Scientist: The target is ribosomal silencing factor RsfS from Acidobacteriota: MENVDLFVNTVINAAEDKKAENIEVLKVSDLTTIADFFVIMTGNSKVQNQAIADAIVEKAGKKGLFSVEGYDLAEWILLDYGSVIVHIFTPEKREFYDLESLWADAEKILKRDEN

The starting minibinder is: MKKKKLTKKEILKKVDESPGYISTYIIIEGFLRNNIDKLSDEEIEELIELAEEAKEAMEELRKER

This is the structural model for those sequences.
């Protein structure tokens, strides 16, 4: 089992503080060259998605952040940290894009509660 | 027949609505990985070209000066 590193845990904790839901971590390093992990989550509104993104950037820092996509419309906000790409969706857009199906070969690595 | 109708059209719609270059690449690469055997050579070539353009743009952003 691959362990979620400290950076991914920081992202998850920041997202949970802003009530992000359905957080999933996909290991994509064996499938693509652009990243090692996708961290996918859902907020229920544009404003909440922006707050989630802001919290992540505050806690994980700006130094490793290469770019941000979709912040203004906030139906899909993408934070590119290089080895980790964070995806924040509204519920409708998470279903529409369905990244988990597009990347179904990826190992799902979410450590929530081992007990 | 396995190649099917709506998959390229649906992916292009998703690309058209995506927020940027990195999201575009992620959609196309994921789609090709799971559906390449259902596409014509022309459809594959078109999607690969779009993915390469998006990846190039992403790489320029990551070189940020």
């Amino acid at each position: 089992m691959e362990n979620v590193d400290l950076f991914v845990n920081t992202v998850i904790n920041a997202a949970e503080d802003k009530k992000a839901e359905n957080i999933e971590v996909l290991k994509v390093s064996d499938l693509t060259t652009i990243a090692d992990f996708f961290v996918i989550m859902t907020g229920n509104s544009k404003v909440q998605n922006q707050a989630i993104a802001d919290a992540i950037v505050e806690k994980a820092g700006k130094k490793g952040l290469f770019s941000v996509e979709g912040y203004d419309l906030a139906e899909w906000i993408l934070l590119d940290y290089g080895s980790v790409i964070v995806h924040i969706f509204t519920p409708e857009k998470r279903e529409f894009y369905d990244l988990e199906s597009l990347w179904a070969d990826a190992e799902k690595i979410l450590k929530r509660d081992e007990n | 027949m396995k190649k099917k109708k709506l998959t390229k059209k649906e992916i292009l719609k998703k690309v058209d609505e995506s927020p940027g270059y990195i999201s575009t690449y992620i959609i196309i690469e994921g789609f090709l990985r799971n559906n390449i055997d259902k596409l014509s050579d022309e459809e594959i070539e078109e999607l690969i070209e779009l993915a390469e353009e998006a990846k190039e743009a992403m790489e320029e952003l990551r070189k940020e000066r």

Where do they meet?

Colleague: Binder helix 2 lies across a hydrophobic patch including target Ile34, Phe38, Trp76, Leu78 and Trp103, bordered by Glu69 and Asp80. Helix 1 meets target Phe96 and Tyr97, while helix 3 reaches Phe66. All structures and binding changes here are computed, not measured.

Scientist: I'll name mutations in the binder and contact partners in the target. First come V15A, I22T, S23A and N34Q. In helix 2, Ile22 touches Glu69, Leu78 and Asp80, Ser23 hydrogen-bonds to Glu69, and Asn34 to the Ser101 and Leu102 backbones.

Colleague: This variant is expected to enhance affinity and becomes the reference, which later variants start from and are compared with. Thr22 now hydrogen-bonds to Glu69, Ala23 touches Trp76, and Gln34 rests against Leu102. Threonine may suit the acidic border, though no mutation is isolated.

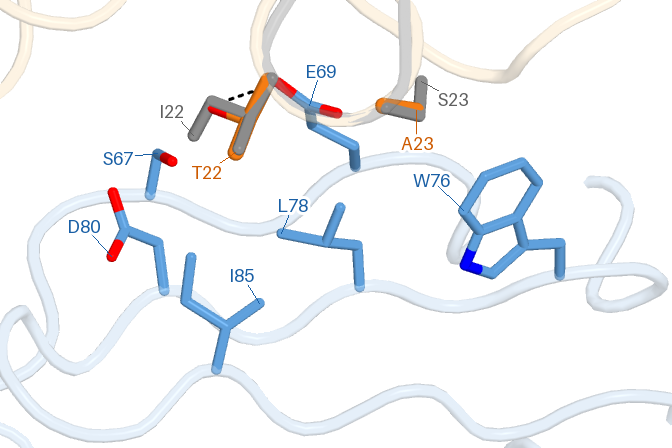
I22T and S23A, with old side chains gray, new ones orange, and target residues including Glu69 and Trp76 blue. Throughout, dashed lines are the polar contacts of just the one model drawn; the text goes by what most predictions agree on, which may be fewer bonds.

Scientist: What about G20P, T22L, Q34L and R62L? Arg62 in helix 3 forms a salt bridge with Asp80 and hydrogen-bonds to target Ile34's backbone.

Colleague: They are expected to reduce affinity greatly. Leu62 keeps only Phe66, and Leu22 sits against Asp80, probably leaving that charge poorly compensated.

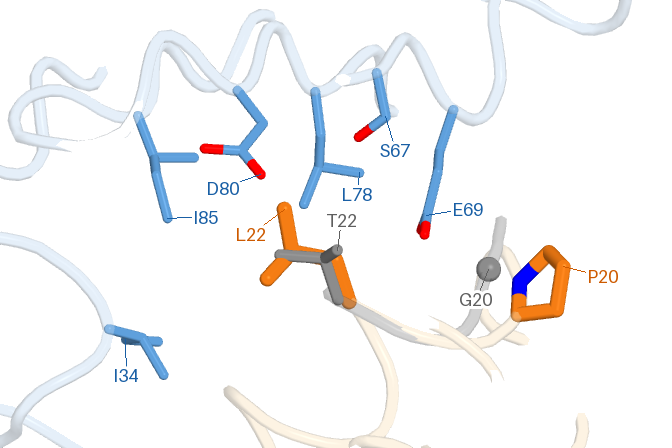
T22L and G20P near target Glu69, Leu78 and Asp80.

Scientist: And K14R, E17K, R33A and R62K? Arg33 in helix 2 touches target Leu31 and Trp103.

Colleague: Reduced affinity is expected. Lys62 preserves the salt bridge but loses the backbone bond, and Ala33 makes no lasting contact. Arginine's reach and hydrogen bonding may matter at both positions.

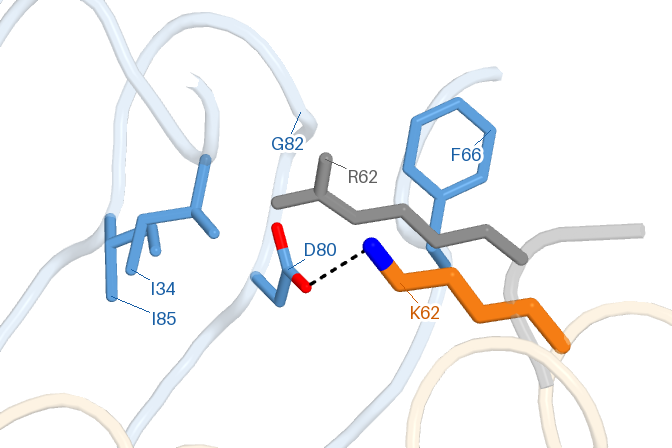
R62K near target Ile34, Phe66 and Asp80.

Scientist: Take K3R, I26L, F31L and R33H. Ile26 sits centrally, among target Ile34, Phe38, Ile85, Leu99 and Trp103.

Colleague: That combination is expected to reduce affinity sharply. Leu26 loses Ile85 and Leu99, suggesting that shape matters beyond hydrophobicity, but His33 also disengages.

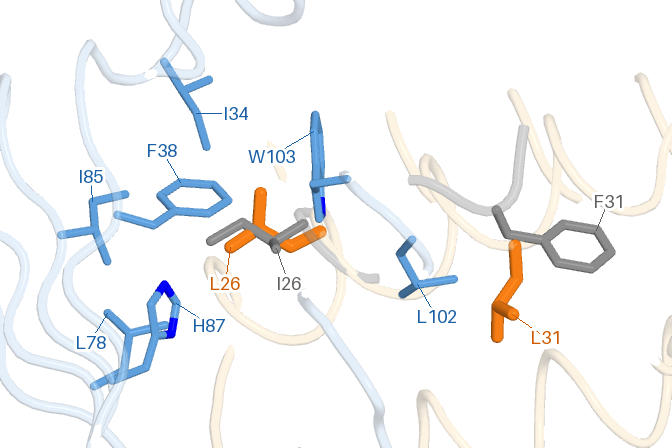
I26L and F31L near target Phe38, Ile85 and Leu102.

Scientist: How about K14M, P19L, A23F and G30I? Lys14 touches Phe96 and Tyr97, while loop residue Pro19 joins Ala23 against Trp76.

Colleague: A large reduction in affinity is expected. Phe23 and Ile30 gain hydrophobic contacts, yet Met14 has no steady partner and Ile26 loses Phe38 and Ile85. The extra bulk may unseat helix 2.

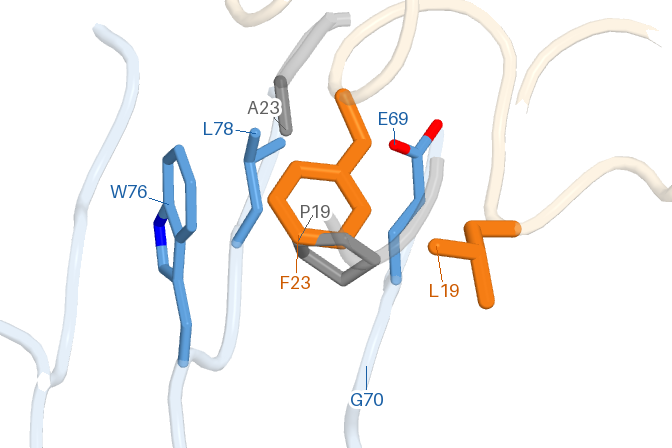
A23F and P19L near target Glu69, Trp76 and Leu78.

Scientist: Next are P19V, I26F, I27A and Q34L. Ile27 lies against Trp76 and Tyr97.

Colleague: These are expected to reduce affinity substantially. Ala27 only grazes the target, Phe26 loses Leu99, and Leu34 cannot form glutamine's bond to Leu102. Alanine probably underfills the space beside the aromatic rings.

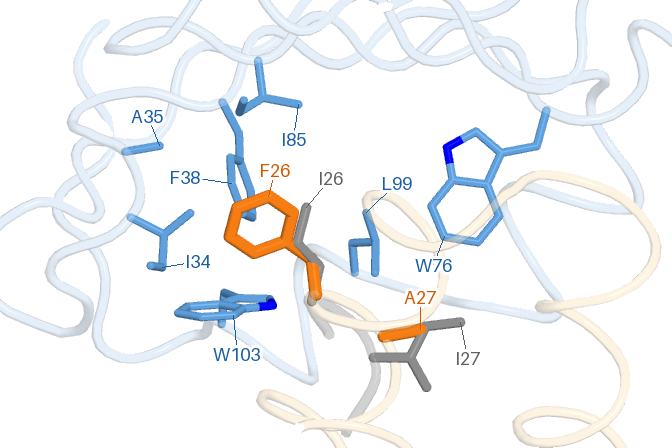
I26F and I27A near target Phe38, Trp76 and Leu99.

Scientist: What of K14L, A23V, Y25F and Q34L? Ala23 faces Trp76, and Tyr25 touches target Ile34.

Colleague: Expected affinity is much reduced. Phe25 keeps its contact and Val23 reaches Leu78, but Pro19 leaves Glu69 and Trp76. Even valine may crowd this end of the helix.

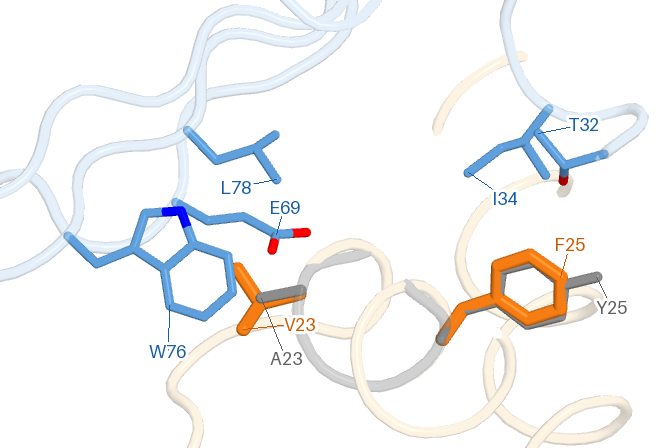
A23V and Y25F near target Ile34, Trp76 and Leu78.

Scientist: Consider A23F, Y25I, I26V and R62E, which alter residues facing Trp76, Ile34 and Asp80.

Colleague: Together they are expected to reduce affinity severely. Val26 loses Ile85, and Glu62 has no stable contact, plausibly because Asp80 repels it.

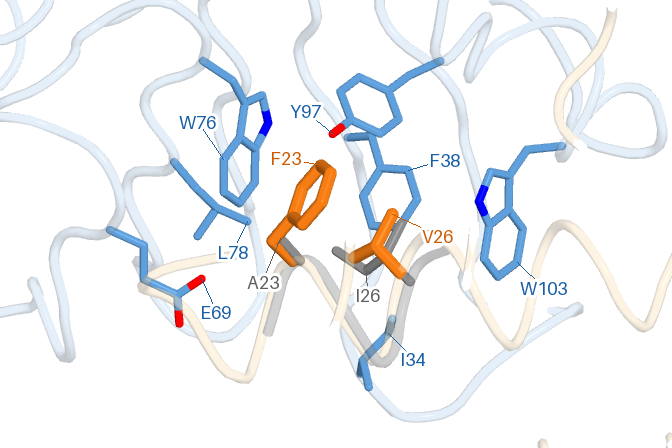
I26V and A23F near target Phe38, Trp76 and Trp103.

Scientist: And K14M, E17K, I27L and L61I? Lys14 and Glu17 hydrogen-bond to Phe96 and Tyr97 respectively, Ile27 touches Trp76 and Tyr97, and Leu61 skims Phe66.

Colleague: This set is expected to enhance affinity and becomes the new reference. Both hydrogen bonds go, while Met14 and Leu27 keep their aromatic partners. They may fit those rings better, but the contacts don't clearly explain the gain.

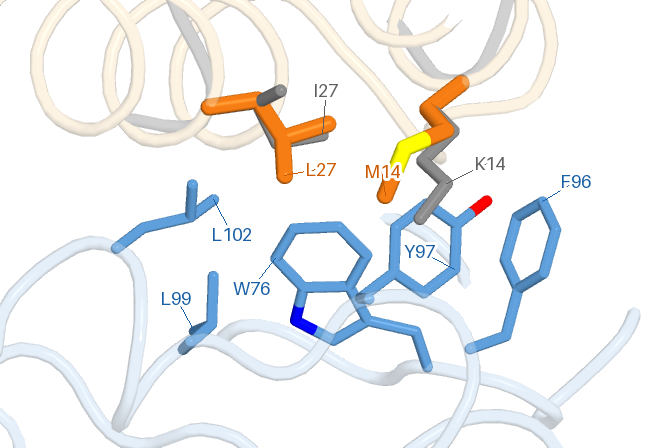
I27L and K14M near target Trp76, Phe96 and Tyr97.

Scientist: What about S18I, P19V, E29K and R62L? Glu29 hydrogen-bonds to Thr32, and Arg62 pairs with Asp80.

Colleague: The prediction is strongly reduced affinity. Both interactions disappear, and Val19 keeps Trp76 but loses Glu69. The missing polar links probably contribute.

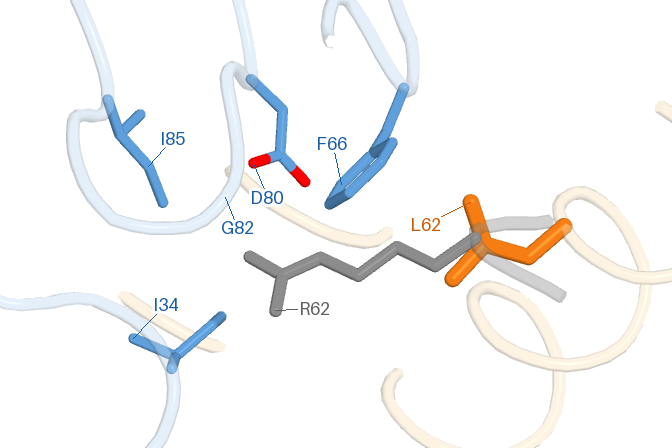
R62L near target Phe66, Asp80 and Gly82.

Scientist: Then A23Y, L27V, E29Q and R33E? The first two positions face Trp76, the others Trp103.

Colleague: They are expected to reduce affinity greatly. Gln29 loses Thr32, and Glu33 detaches. Tyr23 reaches Leu78 while Pro19 loses its partners, again suggesting crowding.

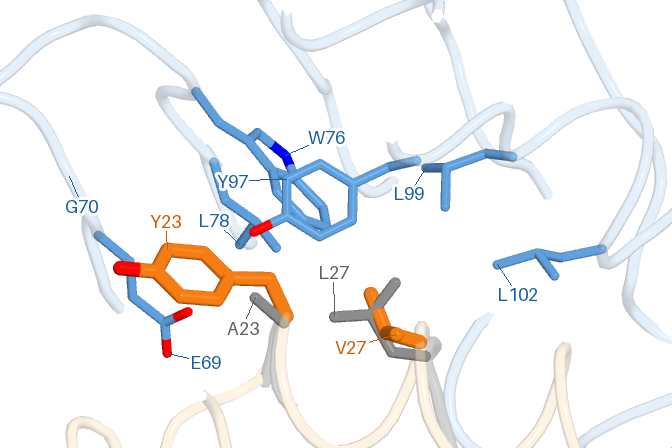
A23Y and L27V near target Trp76, Leu78 and Tyr97.

Scientist: How do M14Q, E29L, Q34H and R65L fare? Glu29 bonds to Thr32, and Gln34 to Leu102's backbone.

Colleague: This variant is expected to reduce affinity. His34 bonds to Ser101 instead, Leu29 loses Thr32, and Arg33 loses its bond to target Leu31. That may loosen the far end of helix 2.

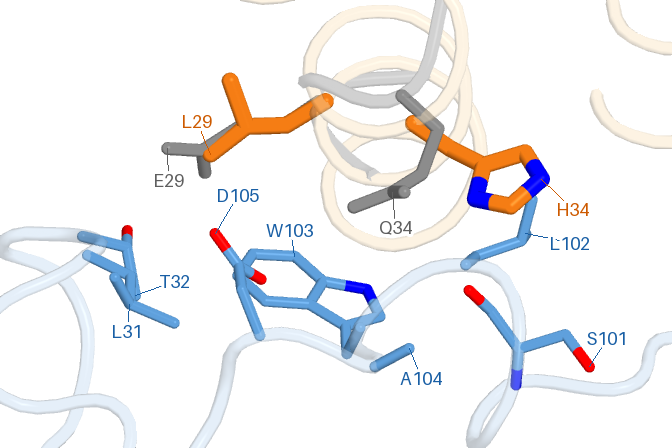
Q34H and E29L near target Thr32, Ser101 and Leu102.

Scientist: Take T22R, R33I, R62M and R65T. Thr22 bonds to Glu69, Arg33 to target Leu31, and Arg62 to Asp80.

Colleague: A steep reduction in affinity is expected. Arg22 takes over the Asp80 salt bridge, while Ile33 and Met62 keep only nonpolar contacts. Relocating the charge apparently cannot make up for the losses.

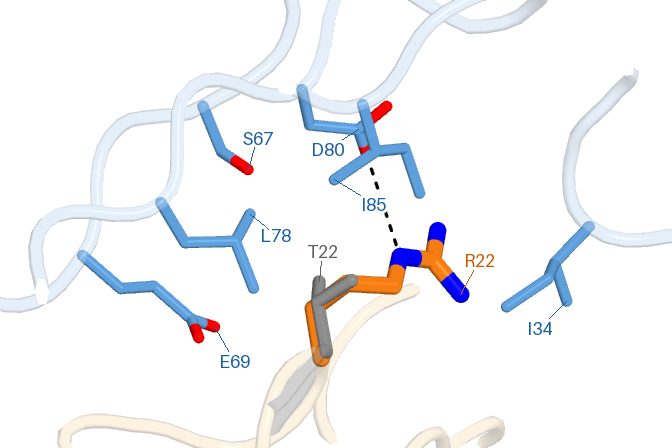
T22R near target Glu69, Asp80 and Ile85.

Scientist: And L6F, Y25F, R62Y and R65H? Leu6 and Arg65 merely brush the target, whereas Arg62 engages Ile34, Phe66, Asp80 and Gly82.

Colleague: These are expected to reduce affinity markedly. Phe6 and His65 gain contacts, and Tyr62 hydrogen-bonds to Asp80, probably a poor substitute for the salt bridge and backbone bond.

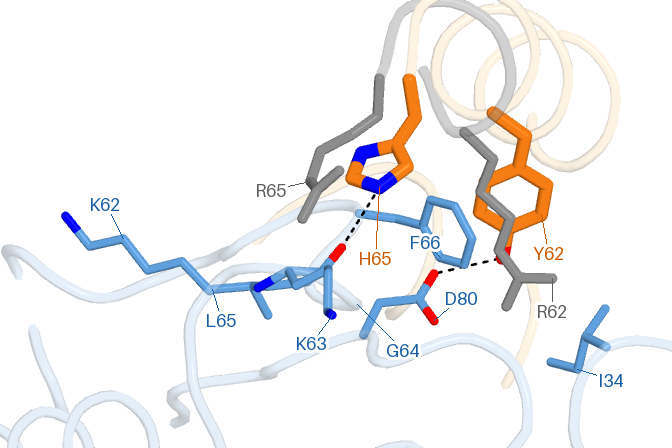
R62Y and R65H near target Phe66 and Asp80.

Scientist: What of Y21D, Q34L, R62S and R65L? Tyr21 bonds to Glu69 through its backbone, while Gln34 and Arg62 hold Leu102 and Asp80.

Colleague: Greatly reduced affinity is expected. Asp21 keeps its backbone bond, but Leu34 only touches Leu102, and Ser62 seems too short to reach Asp80.

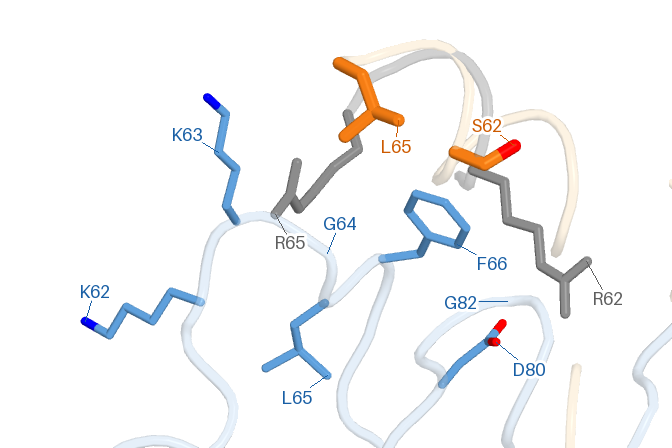
R62S and R65L near target Phe66, Asp80 and Gly82.

Scientist: Consider K4R, Y21F, T22V and A23P. Lys4 grazes Ser101, and the other three make backbone bonds to Glu69.

Colleague: Affinity is expected to be about unchanged, so the reference stays. Val22 loses the side-chain bond to Glu69 and Pro23 the backbone one, while Arg4 gains a salt bridge with Asp98 and bonds to Phe96 and Tyr97. Gains and losses may cancel.

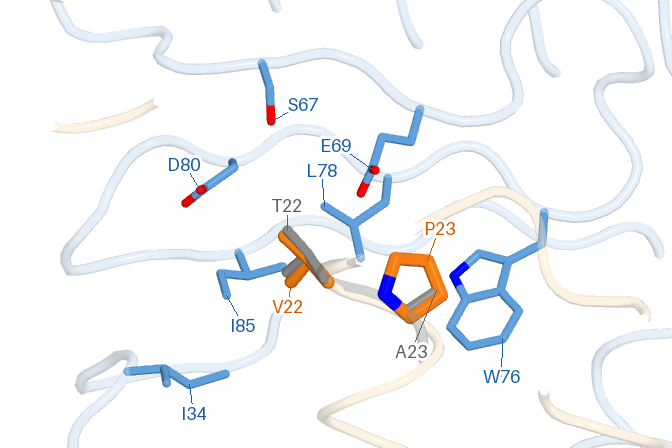
T22V and A23P near target Glu69, Trp76 and Leu78.

Scientist: How about K4N, Y21K, T22K and M58N? Thr22 meets Glu69 and Leu78, and Met58 in helix 3 covers target Ile34.

Colleague: That is expected to reduce affinity sharply. Lys22 pairs with Asp80, but neither Asn58 nor Lys55 rests against Ile34. Uncovering it, or squeezing in a long side chain at binder position 22, could be responsible.

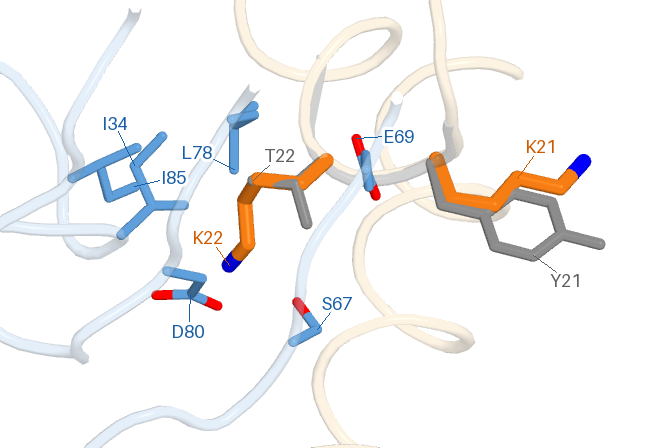
T22K and Y21K near target Glu69, Leu78 and Asp80.

Scientist: And K17E, A23L, E29D and R62G? Ala23 bonds to Glu69, Glu29 to Thr32, and Arg62 to Asp80.

Colleague: The expected reduction in affinity is large. Asp29 keeps its contacts, but Leu23 loses the backbone bond and Gly62 the salt bridge, making those two the likelier causes.

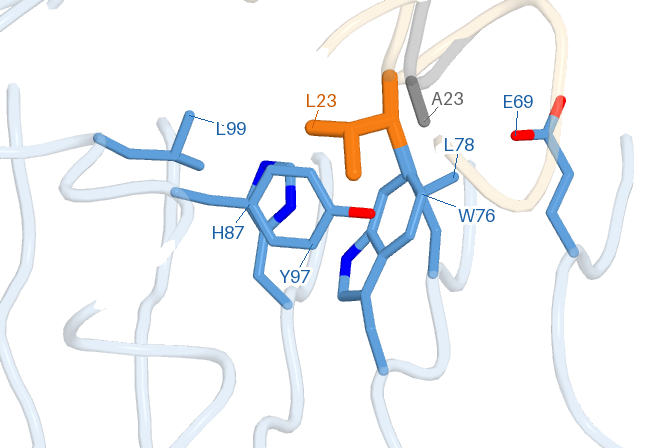
A23L near target Glu69, Trp76 and Leu78.

Scientist: Which design comes out best overall?

Colleague: The one carrying V15A, I22T, S23A and N34Q plus K14M, E17K, I27L and L61I. Its interface is confidently modelled, and these mutations are expected to enhance affinity over the start: MKKKKLTKKEILKMADKSPGYTATYILIEGFLRQNIDKLSDEEIEELIELAEEAKEAMEEIRKER

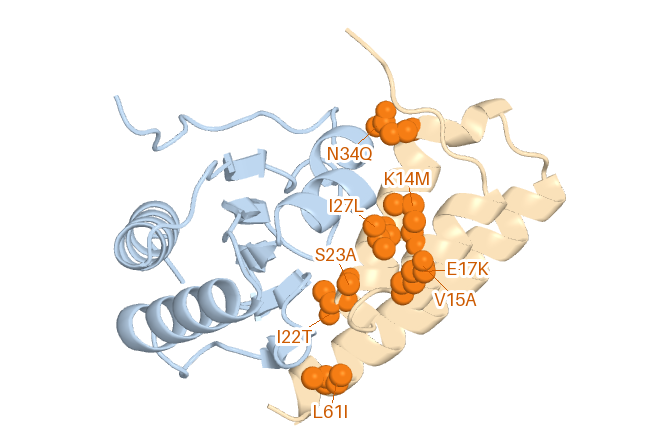
The final complex, with the target pale blue, the binder pale orange, and side chains differing from the start as orange spheres.

Scientist: So what does this target want from a binder?

Colleague: The mutations come in groups, so individual preferences are inferences. The predictions favor a closely seated helix 2, with its opening backbone bonded to target Glu69, compact residues at binder positions 22 and 23, isoleucine at 26 in the hydrophobic center, and leucine or isoleucine at 27. Binder Met14 and Pro19 suit the target's aromatic rings, while Tyr25 and Met58 cover its Ile34.

Around that core, they favor binder Glu29, Arg33 and Gln34 for hydrogen bonds, and especially Arg62, which reaches both target Asp80 and the Ile34 backbone. They disfavor long side chains at 22, bulky or branched ones at 23, reshaping 26, and replacing either arginine, even when new contacts appear elsewhere.